# A helical minibinder against a Flavobacteriaceae DUF4890 domain

A tyrosine stands out on the target surface, next to an arginine and at one end of a strip of valines and small polar residues. The target is a DUF4890 domain-containing protein from Flavobacteriaceae, and the binder is an 83-residue helical miniprotein.

Target sequence: MLGTQNVSAQSLSQNQDRPEVAAKTQLHELTNQLNLSGEQGRTIYRALVTREVSYRKSVETNGAKSTQVSSDNKNTDAVFYAEMKKILKPEQFKKWESSLKK

Starting binder: SYTHEEKIELIEEIAEKKFGKVLERANNLSMDEIEKELDKVEEELLAMVEEMDEDPKDDILESFVYYKIAKGLIKIKEQLKNN

Predicted complex (target, then binder):
């Protein structure tokens, strides 16, 4: 075995909910909902991964019950909302925005 | 051929070098310029993954690239806030 502890691979094999995996599931749902193009899908996927990593970092830093997590999530959601507005066509954006309310 | 873990380690090593170069320049760049540099890093890493990934159906290596880009952007933004 070559010389390094296999910590990264072990984390991947033991972590059932990796942020990039969770983001891919969300991307598939959005693609079906909005009929995303390949280019839209790639760009939105990056935004989804960034959002998921941001959510998890706030919890890791502050603890799940912290009011700081609520504040951080509002910022994270605002960034993601702005990204979706840039990426989506107007009709796609209206459909997506409506689904946030139910 | 190389294992999945060995390919991830190579991607991580190269990504860390590329982010280091962006981080060294970050105080001299606007946020838009930083995002453009990260798009360039992403493109380079994805091209590398395309060459090395023998079974792209499960997209594990590609997904890891997006994870590293997200982590890099967050780290750069945190450092700029501390300035």
């Amino acid at each position: 075995m070559l010389g390094t502890q296999n910590v990264s691979a072990q984390s991947l094999s033991q972590n059932q909910d990796r942020p990039e995996v969770a983001a891919k599931t969300q991307l598939h749902e959005l693609t079906n909902q909005l009929n995303l193009s390949g280019e839209q899908g790639r760009t939105i996927y990056r935004a989804l991964v960034t959002r998921e990593v941001s959510y998890r970092k706030s919890v890791e830093t502050n603890g799940a019950k912290s009011t700081q997590v609520s504040s951080d999530n509002k910022n994270t959601d605002a960034v993601f909302y702005a990204e979706m507005k840039k990426i989506l066509k107007p009709e796609q954006f209206k459909k997506w925005e409506s689904s946030l309310k139910k | 051929s190389y294992t999945h873990e060995e390919k991830i380690e190579l991607i991580e090593e190269i990504a860390e070098k590329k982010f280091g170069k962006v981080l060294e320049r970050a105080n001299n760049l606007s946020m838009d310029e930083i995002e453009k540099e990260l798009d360039k890093v992403e493109e380079e890493l994805l091209a590398m993954v395309e060459e090395m990934d023998e079974d792209p159906k499960d997209d594990i290596l590609e997904s890891f690239v997006y994870y590293k880009i997200a982590k890099g952007l967050i780290k750069i933004k945190e450092q700029l806030k501390n300035n």

The tyrosine is target Y45, which shares a helix with R42, R46, V49, T50, V53, S54 and K57. Another target helix contributes P19, E20 and K24, with R18 in the adjoining loop. Helix 3 of the starting binder lays S63, Y66, Y67, A70, K71 and I74 across this surface, and acidic binder residues pair with the basic residues around it.

All structures and binding changes here are computed predictions, with no laboratory measurement behind them. Each design is compared with the reference, meaning the best design up to that point, initially the starting binder.

## Helix 3 along the Y45 helix

Variant Y66I/I74L has a lower predicted target affinity than the reference. In the reference, binder Y66 lies against target Y45 and R46, and binder I74 against V53 and K57. Both replacements are hydrophobic but differently shaped. The variant has no reliable pose, and the loss cannot be assigned to either mutation.

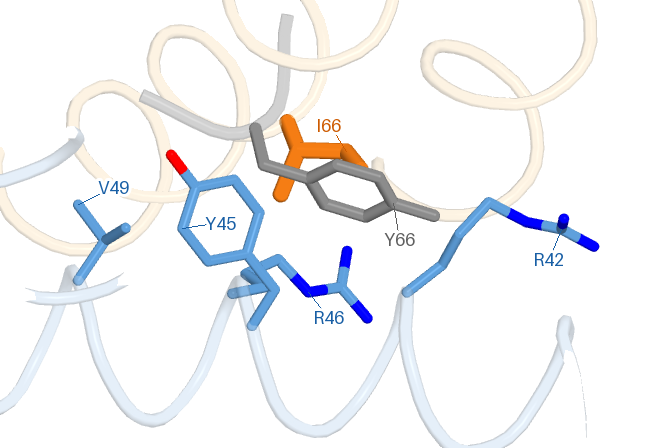
Y66I near target R42, Y45, R46 and V49, with the old side chain in gray, the new one in orange and target residues in blue. Here and below, any dashes link polar atoms that lie close in one sampled model; only those that persist from model to model count as bonds in the text.

With I74Q, the modelled hold of the binder on the target loosens sharply. The bound arrangement becomes uncertain, so the contacts of Q74 are unknown. A polar amide is plausibly a poor substitute for isoleucine against the methyl groups of target V53.

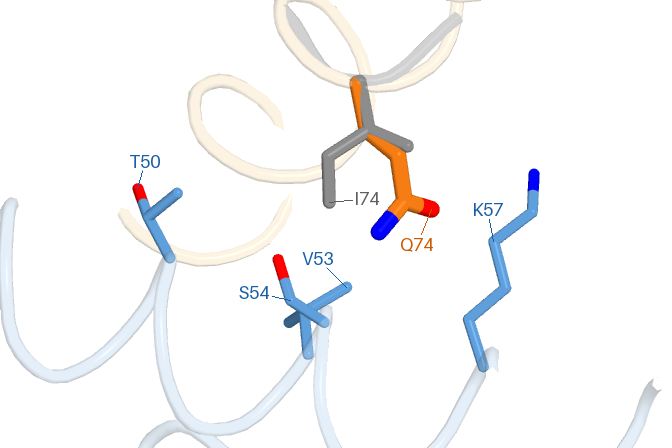
I74Q laid onto the earlier design's pose, near target T50, V53, S54 and K57.

The E12A/Y66R variant is predicted to bind much worse. Binder E12, on helix 1, has no consistent target contact to lose, whereas R66 would bring a positive charge close to target R46. Repulsion is a reasonable suspicion, but there is no dependable pose and the mutations are not separated.

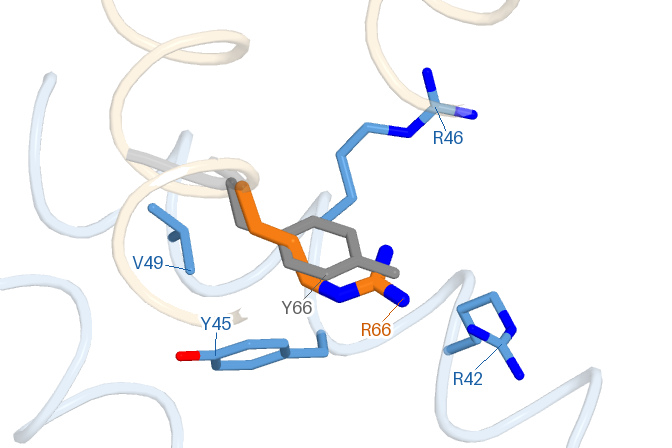
Y66R laid onto the earlier design's pose, near target R42, Y45, R46 and V49.

## The R18 loop and the central helical contacts

The I8E mutation boosts predicted affinity for the target. Binder I8, on helix 1, only grazes target L12, while E8 forms a salt bridge with R18. Binder H4 also comes to rest on L12. The gain probably reflects a little-used hydrophobic side chain giving way to a charge partner for the arginine. This design becomes the reference.

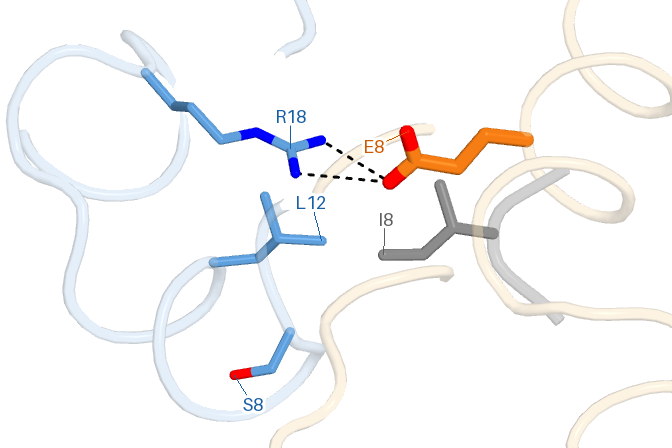
I8E near target S8, L12 and R18.

Variant Y66F/E78Q has a far lower predicted affinity than the reference. It removes the hydroxyl from the binder ring facing target Y45 and R46, and the charge that lets binder E78 pair with K57. Both changes are chemically modest, yet no trustworthy pose emerges to show which one matters.

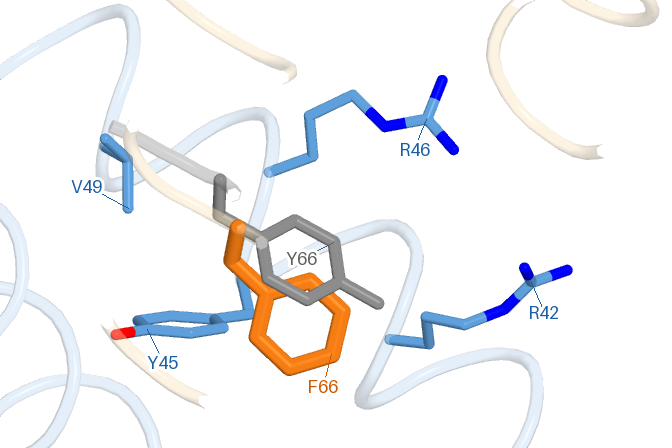
Y66F near target R42, Y45, R46 and V49.

With F64H, the predicted hold on the target loosens considerably. Binder F64, on helix 3, only brushes target R18 and E20, and H64 still brushes R18. Elsewhere, binder H4 loses target L12, and binder I60 loses L12 and S13. The phenylalanine may therefore act indirectly, supporting the part of the binder that meets this stretch of the target.

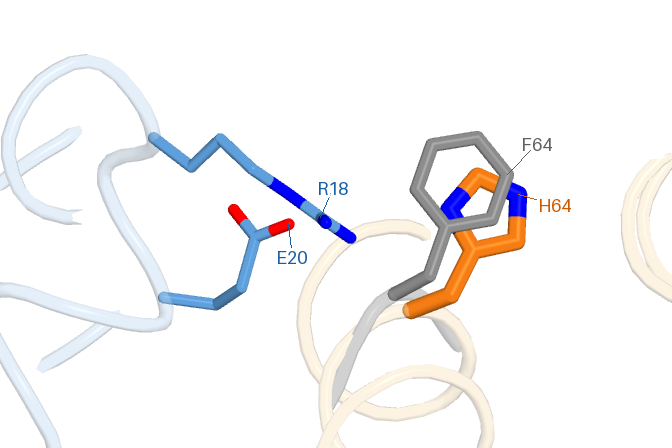
F64H near target R18 and E20.

The Y66I variant is expected to bind the target much worse. Isoleucine reaches the same target residues as tyrosine, Y45 and R46. Binder S63 gains packing against Y45, and binder I74 loses touch with S54. These small differences do not explain so large a drop.

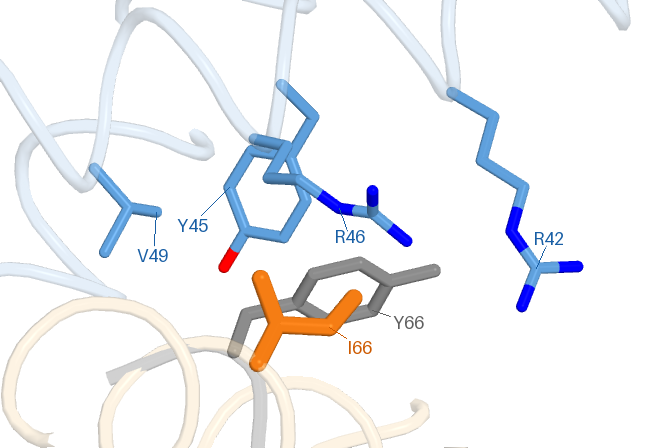
Y66I near target R42, Y45, R46 and V49.

The F19L/I74V pair of mutations raises predicted affinity. Binder position 19, on helix 1, stays clear of the target with either residue. In the current reference I74 meets target T50, V53 and S54, whereas V74 meets V53, S54 and K57. The salt bridge from binder D39 to R46 disappears. Valine keeps a nonpolar surface against V53 with less bulk, although F19L could also contribute from within the binder. Both mutations are carried forward.

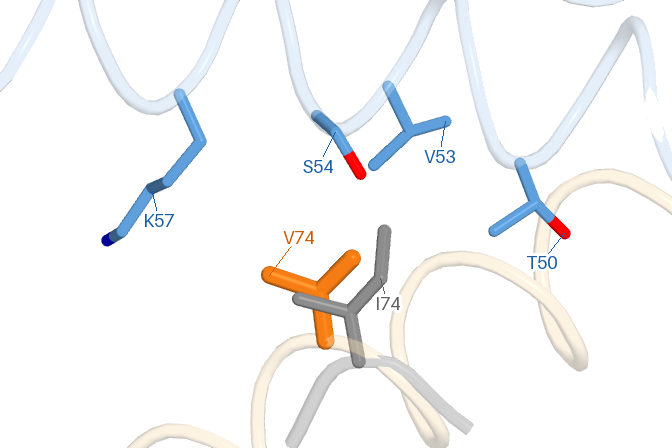
I74V near target T50, V53, S54 and K57.

## The N-terminal segment and the charged rim

Variant H4W falls far below the reference in predicted affinity. Binder H4 now rests on target A9, and the larger tryptophan finds no lasting contact, perhaps because it does not fit the same space. The variant regains the bridge from binder D39 to R46 and contact between binder K71 and V53, evidently without compensating.

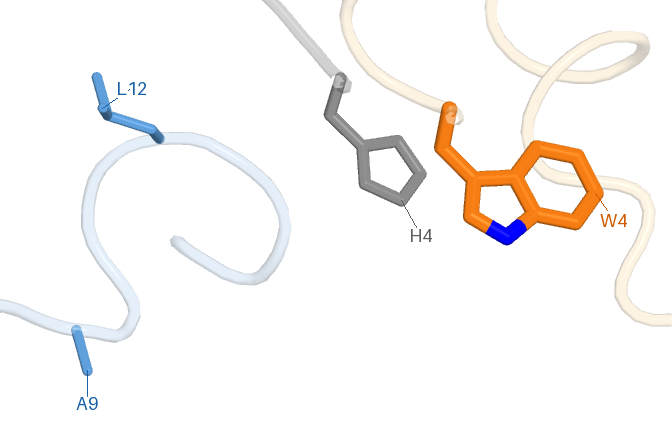
H4W near target A9 and L12.

With E5D/E42D, the computed hold on the target loosens. Binder position 5 has no persistent contact before or after. Binder E42, on helix 2, both lies along target R46 and forms a salt bridge with it. The shorter D42 keeps only the bridge, while binder D39 also pairs with R46. The lost packing may matter, but an effect of E5D cannot be excluded.

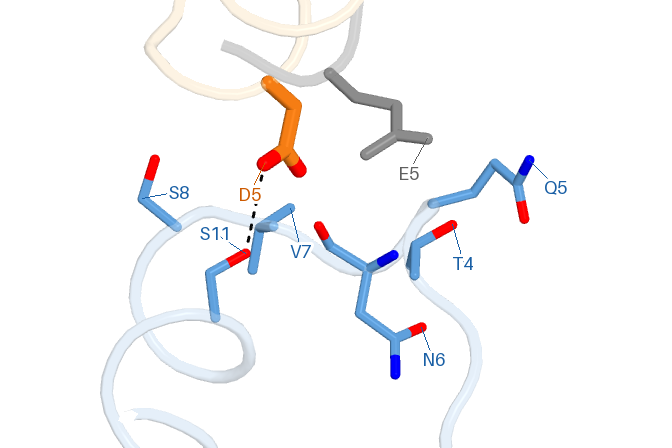
E5D near target T4, Q5, N6, V7, S8 and S11.

The E8G/I60V variant is predicted to bind less well. Glycine removes the binder's salt bridge to target R18 and is also a poor helix former. On helix 3, binder I60 touches target L12 and S13, but V60 reaches only L12. Either loss could contribute, despite added contact between binder K71 and V53.

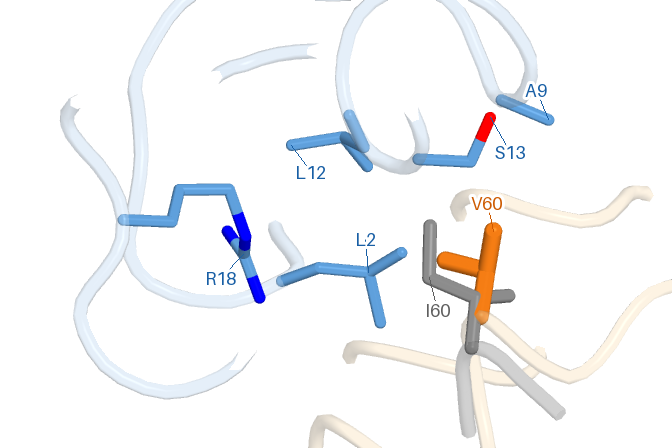
I60V near target L2, A9, L12, S13 and R18.

The S63D mutation improves predicted affinity for the target. Binder S63 sits against target E20 and Y45 and hydrogen-bonds to Y45. Aspartate keeps both neighbours and trades that hydrogen bond for a salt bridge with K24, which probably makes an acid favorable even beside E20. Binder I60 gains contact with A9 and binder K71 with V53, while the bridge from binder E78 to K57 lapses. This design is the new reference.

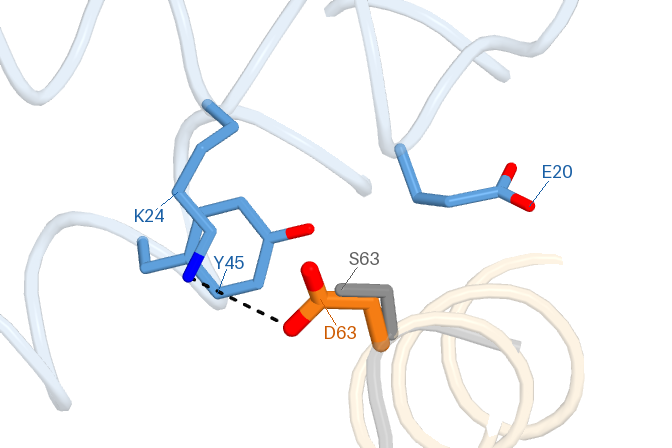
S63D near target E20, K24 and Y45.

Variant E8M/I60R shows lower predicted affinity than the reference. Methionine cannot form a salt bridge and only skims target R18. Binder I60 had rested on target A9 and S13, whereas R60 settles on no partner, and binder Y66 loses its contact with R46. The result is consistent with a role for the acid at position 8, without isolating it.

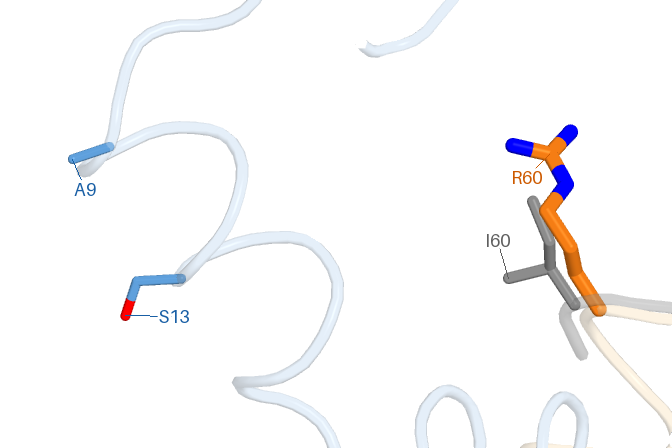
I60R near target A9 and S13.

## The surface between P19 and V53

With Y66V/K71V, the modelled hold on the target tightens. Binder V66 retains the tyrosine's contacts with target Y45 and R46 and adds V49. Binder V71 meets V53 as the lysine did, but with a wholly nonpolar side chain. Binder I60 loses A9 and S13. A closer hydrophobic match to the target's valines is a plausible cause, though neither mutation is tested alone. Given the earlier Y66I result, smaller residues at position 66 are not generally favored. Both valines enter the reference.

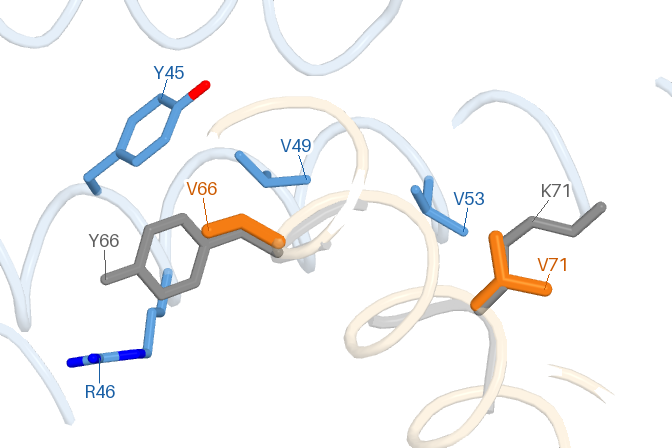
Y66V and K71V near target Y45, R46, V49 and V53.

The D63K/V66E variant is predicted to bind far worse. Lysine puts a positive charge where binder D63 paired with target K24, and glutamate puts a negative one where binder V66 covered Y45, R46 and V49. Charge repulsion and burial of an acid are both possible causes, but the pose is too uncertain to confirm either.

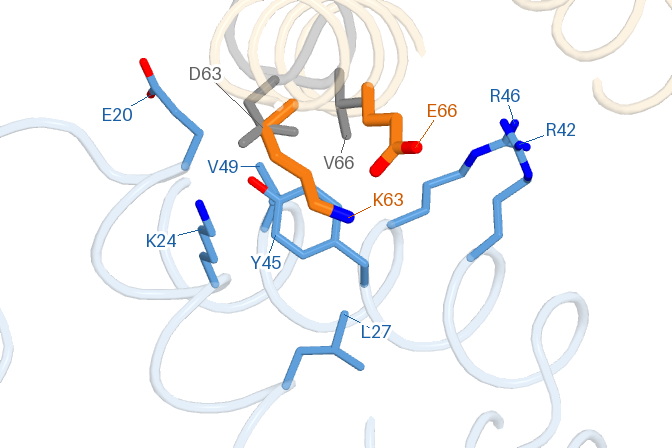
D63K and V66E near target E20, K24, L27, R42, Y45, R46 and V49.

The E42Y/Y67I pair severely compromises predicted affinity. Binder Y42 still lies against target R46 but cannot form a salt bridge. Binder Y67 spans target P19, E20 and V53, whereas I67 reaches only P19. The binder shifts on the target and its E8 separates from R18. New links from binder D39 to R46 and from binder D63 to Y45 do not appear to offset these losses.

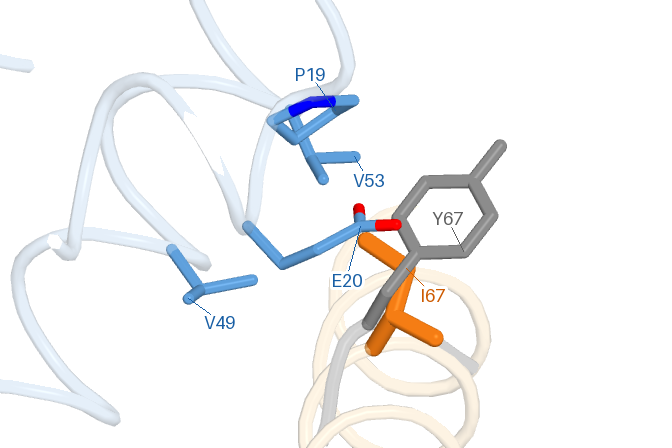
Y67I near target P19, E20, V49 and V53.

Variant E8Q/E42N ranks below the reference in predicted affinity. Both binder acids become neutral amides: Q8 makes only glancing contact with target R18, and N42 no longer engages R46. Binder D39 again pairs with R46. The result suggests that polarity alone does not replace charge at one or both positions.

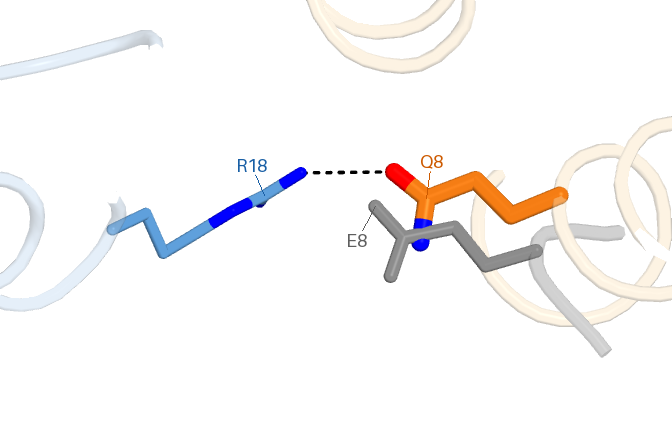
E8Q near target R18.

With Y67I alone, the predicted hold on the target loosens greatly. Isoleucine touches target P19 and V49 but gives up E20 and V53. Binder E8 again loses its bridge to R18, and binder D63 loses contact with E20. This mutation is thus sufficient for a large drop, probably because the tyrosine's long, flat side chain spans two target helices and keeps neighbouring contacts aligned.

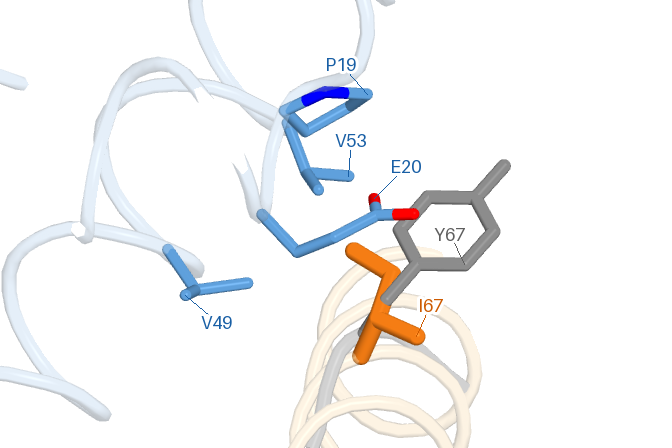
Y67I near target P19, E20, V49 and V53.

## The whole interface

The best design overall is the reference established by Y66V/K71V. It carries I8E, F19L, S63D, Y66V, K71V and I74V, has a confidently modelled interface, and is predicted to bind far better than the starting binder.

Final binder: SYTHEEKEELIEEIAEKKLGKVLERANNLSMDEIEKELDKVEEELLAMVEEMDEDPKDDILEDFVVYKIAVGLVKIKEQLKNN

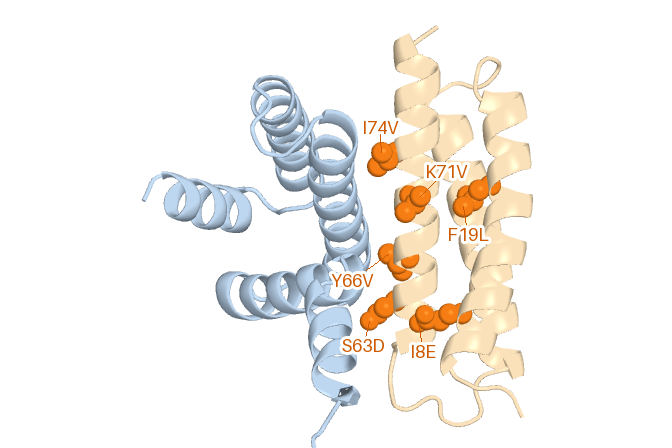
The final complex, with the target in pale blue, the binder in pale orange and side chains that differ from the start as orange spheres.

The predictions favor a helix that presents a mostly nonpolar face to this target. Binder Y67 spans target P19, E20 and V53, while V66 covers Y45, R46 and V49. Binder A70 sits on V49 and T50, and V71 and V74 flank V53. The valines all arrive in double mutants, so their individual contributions remain uncertain.

Around this core, the predictions favor acids facing the target's basic residues: binder E8 for R18, D63 for K24 and E42 for R46. Single mutations support the first two, and the evidence for E42 comes from pairs. Not every salt bridge is needed, since those from binder D39 and E78 drop out in designs with better predicted affinity.

The clearest substitutions to avoid are isoleucine in place of either binder tyrosine at 66 or 67, glutamine at 74, histidine at 64 and tryptophan at 4, each of which alone causes a large predicted loss. With less certainty, the predictions also disfavor a charge at position 66, lysine at 63 and neutral residues at 8 or 42.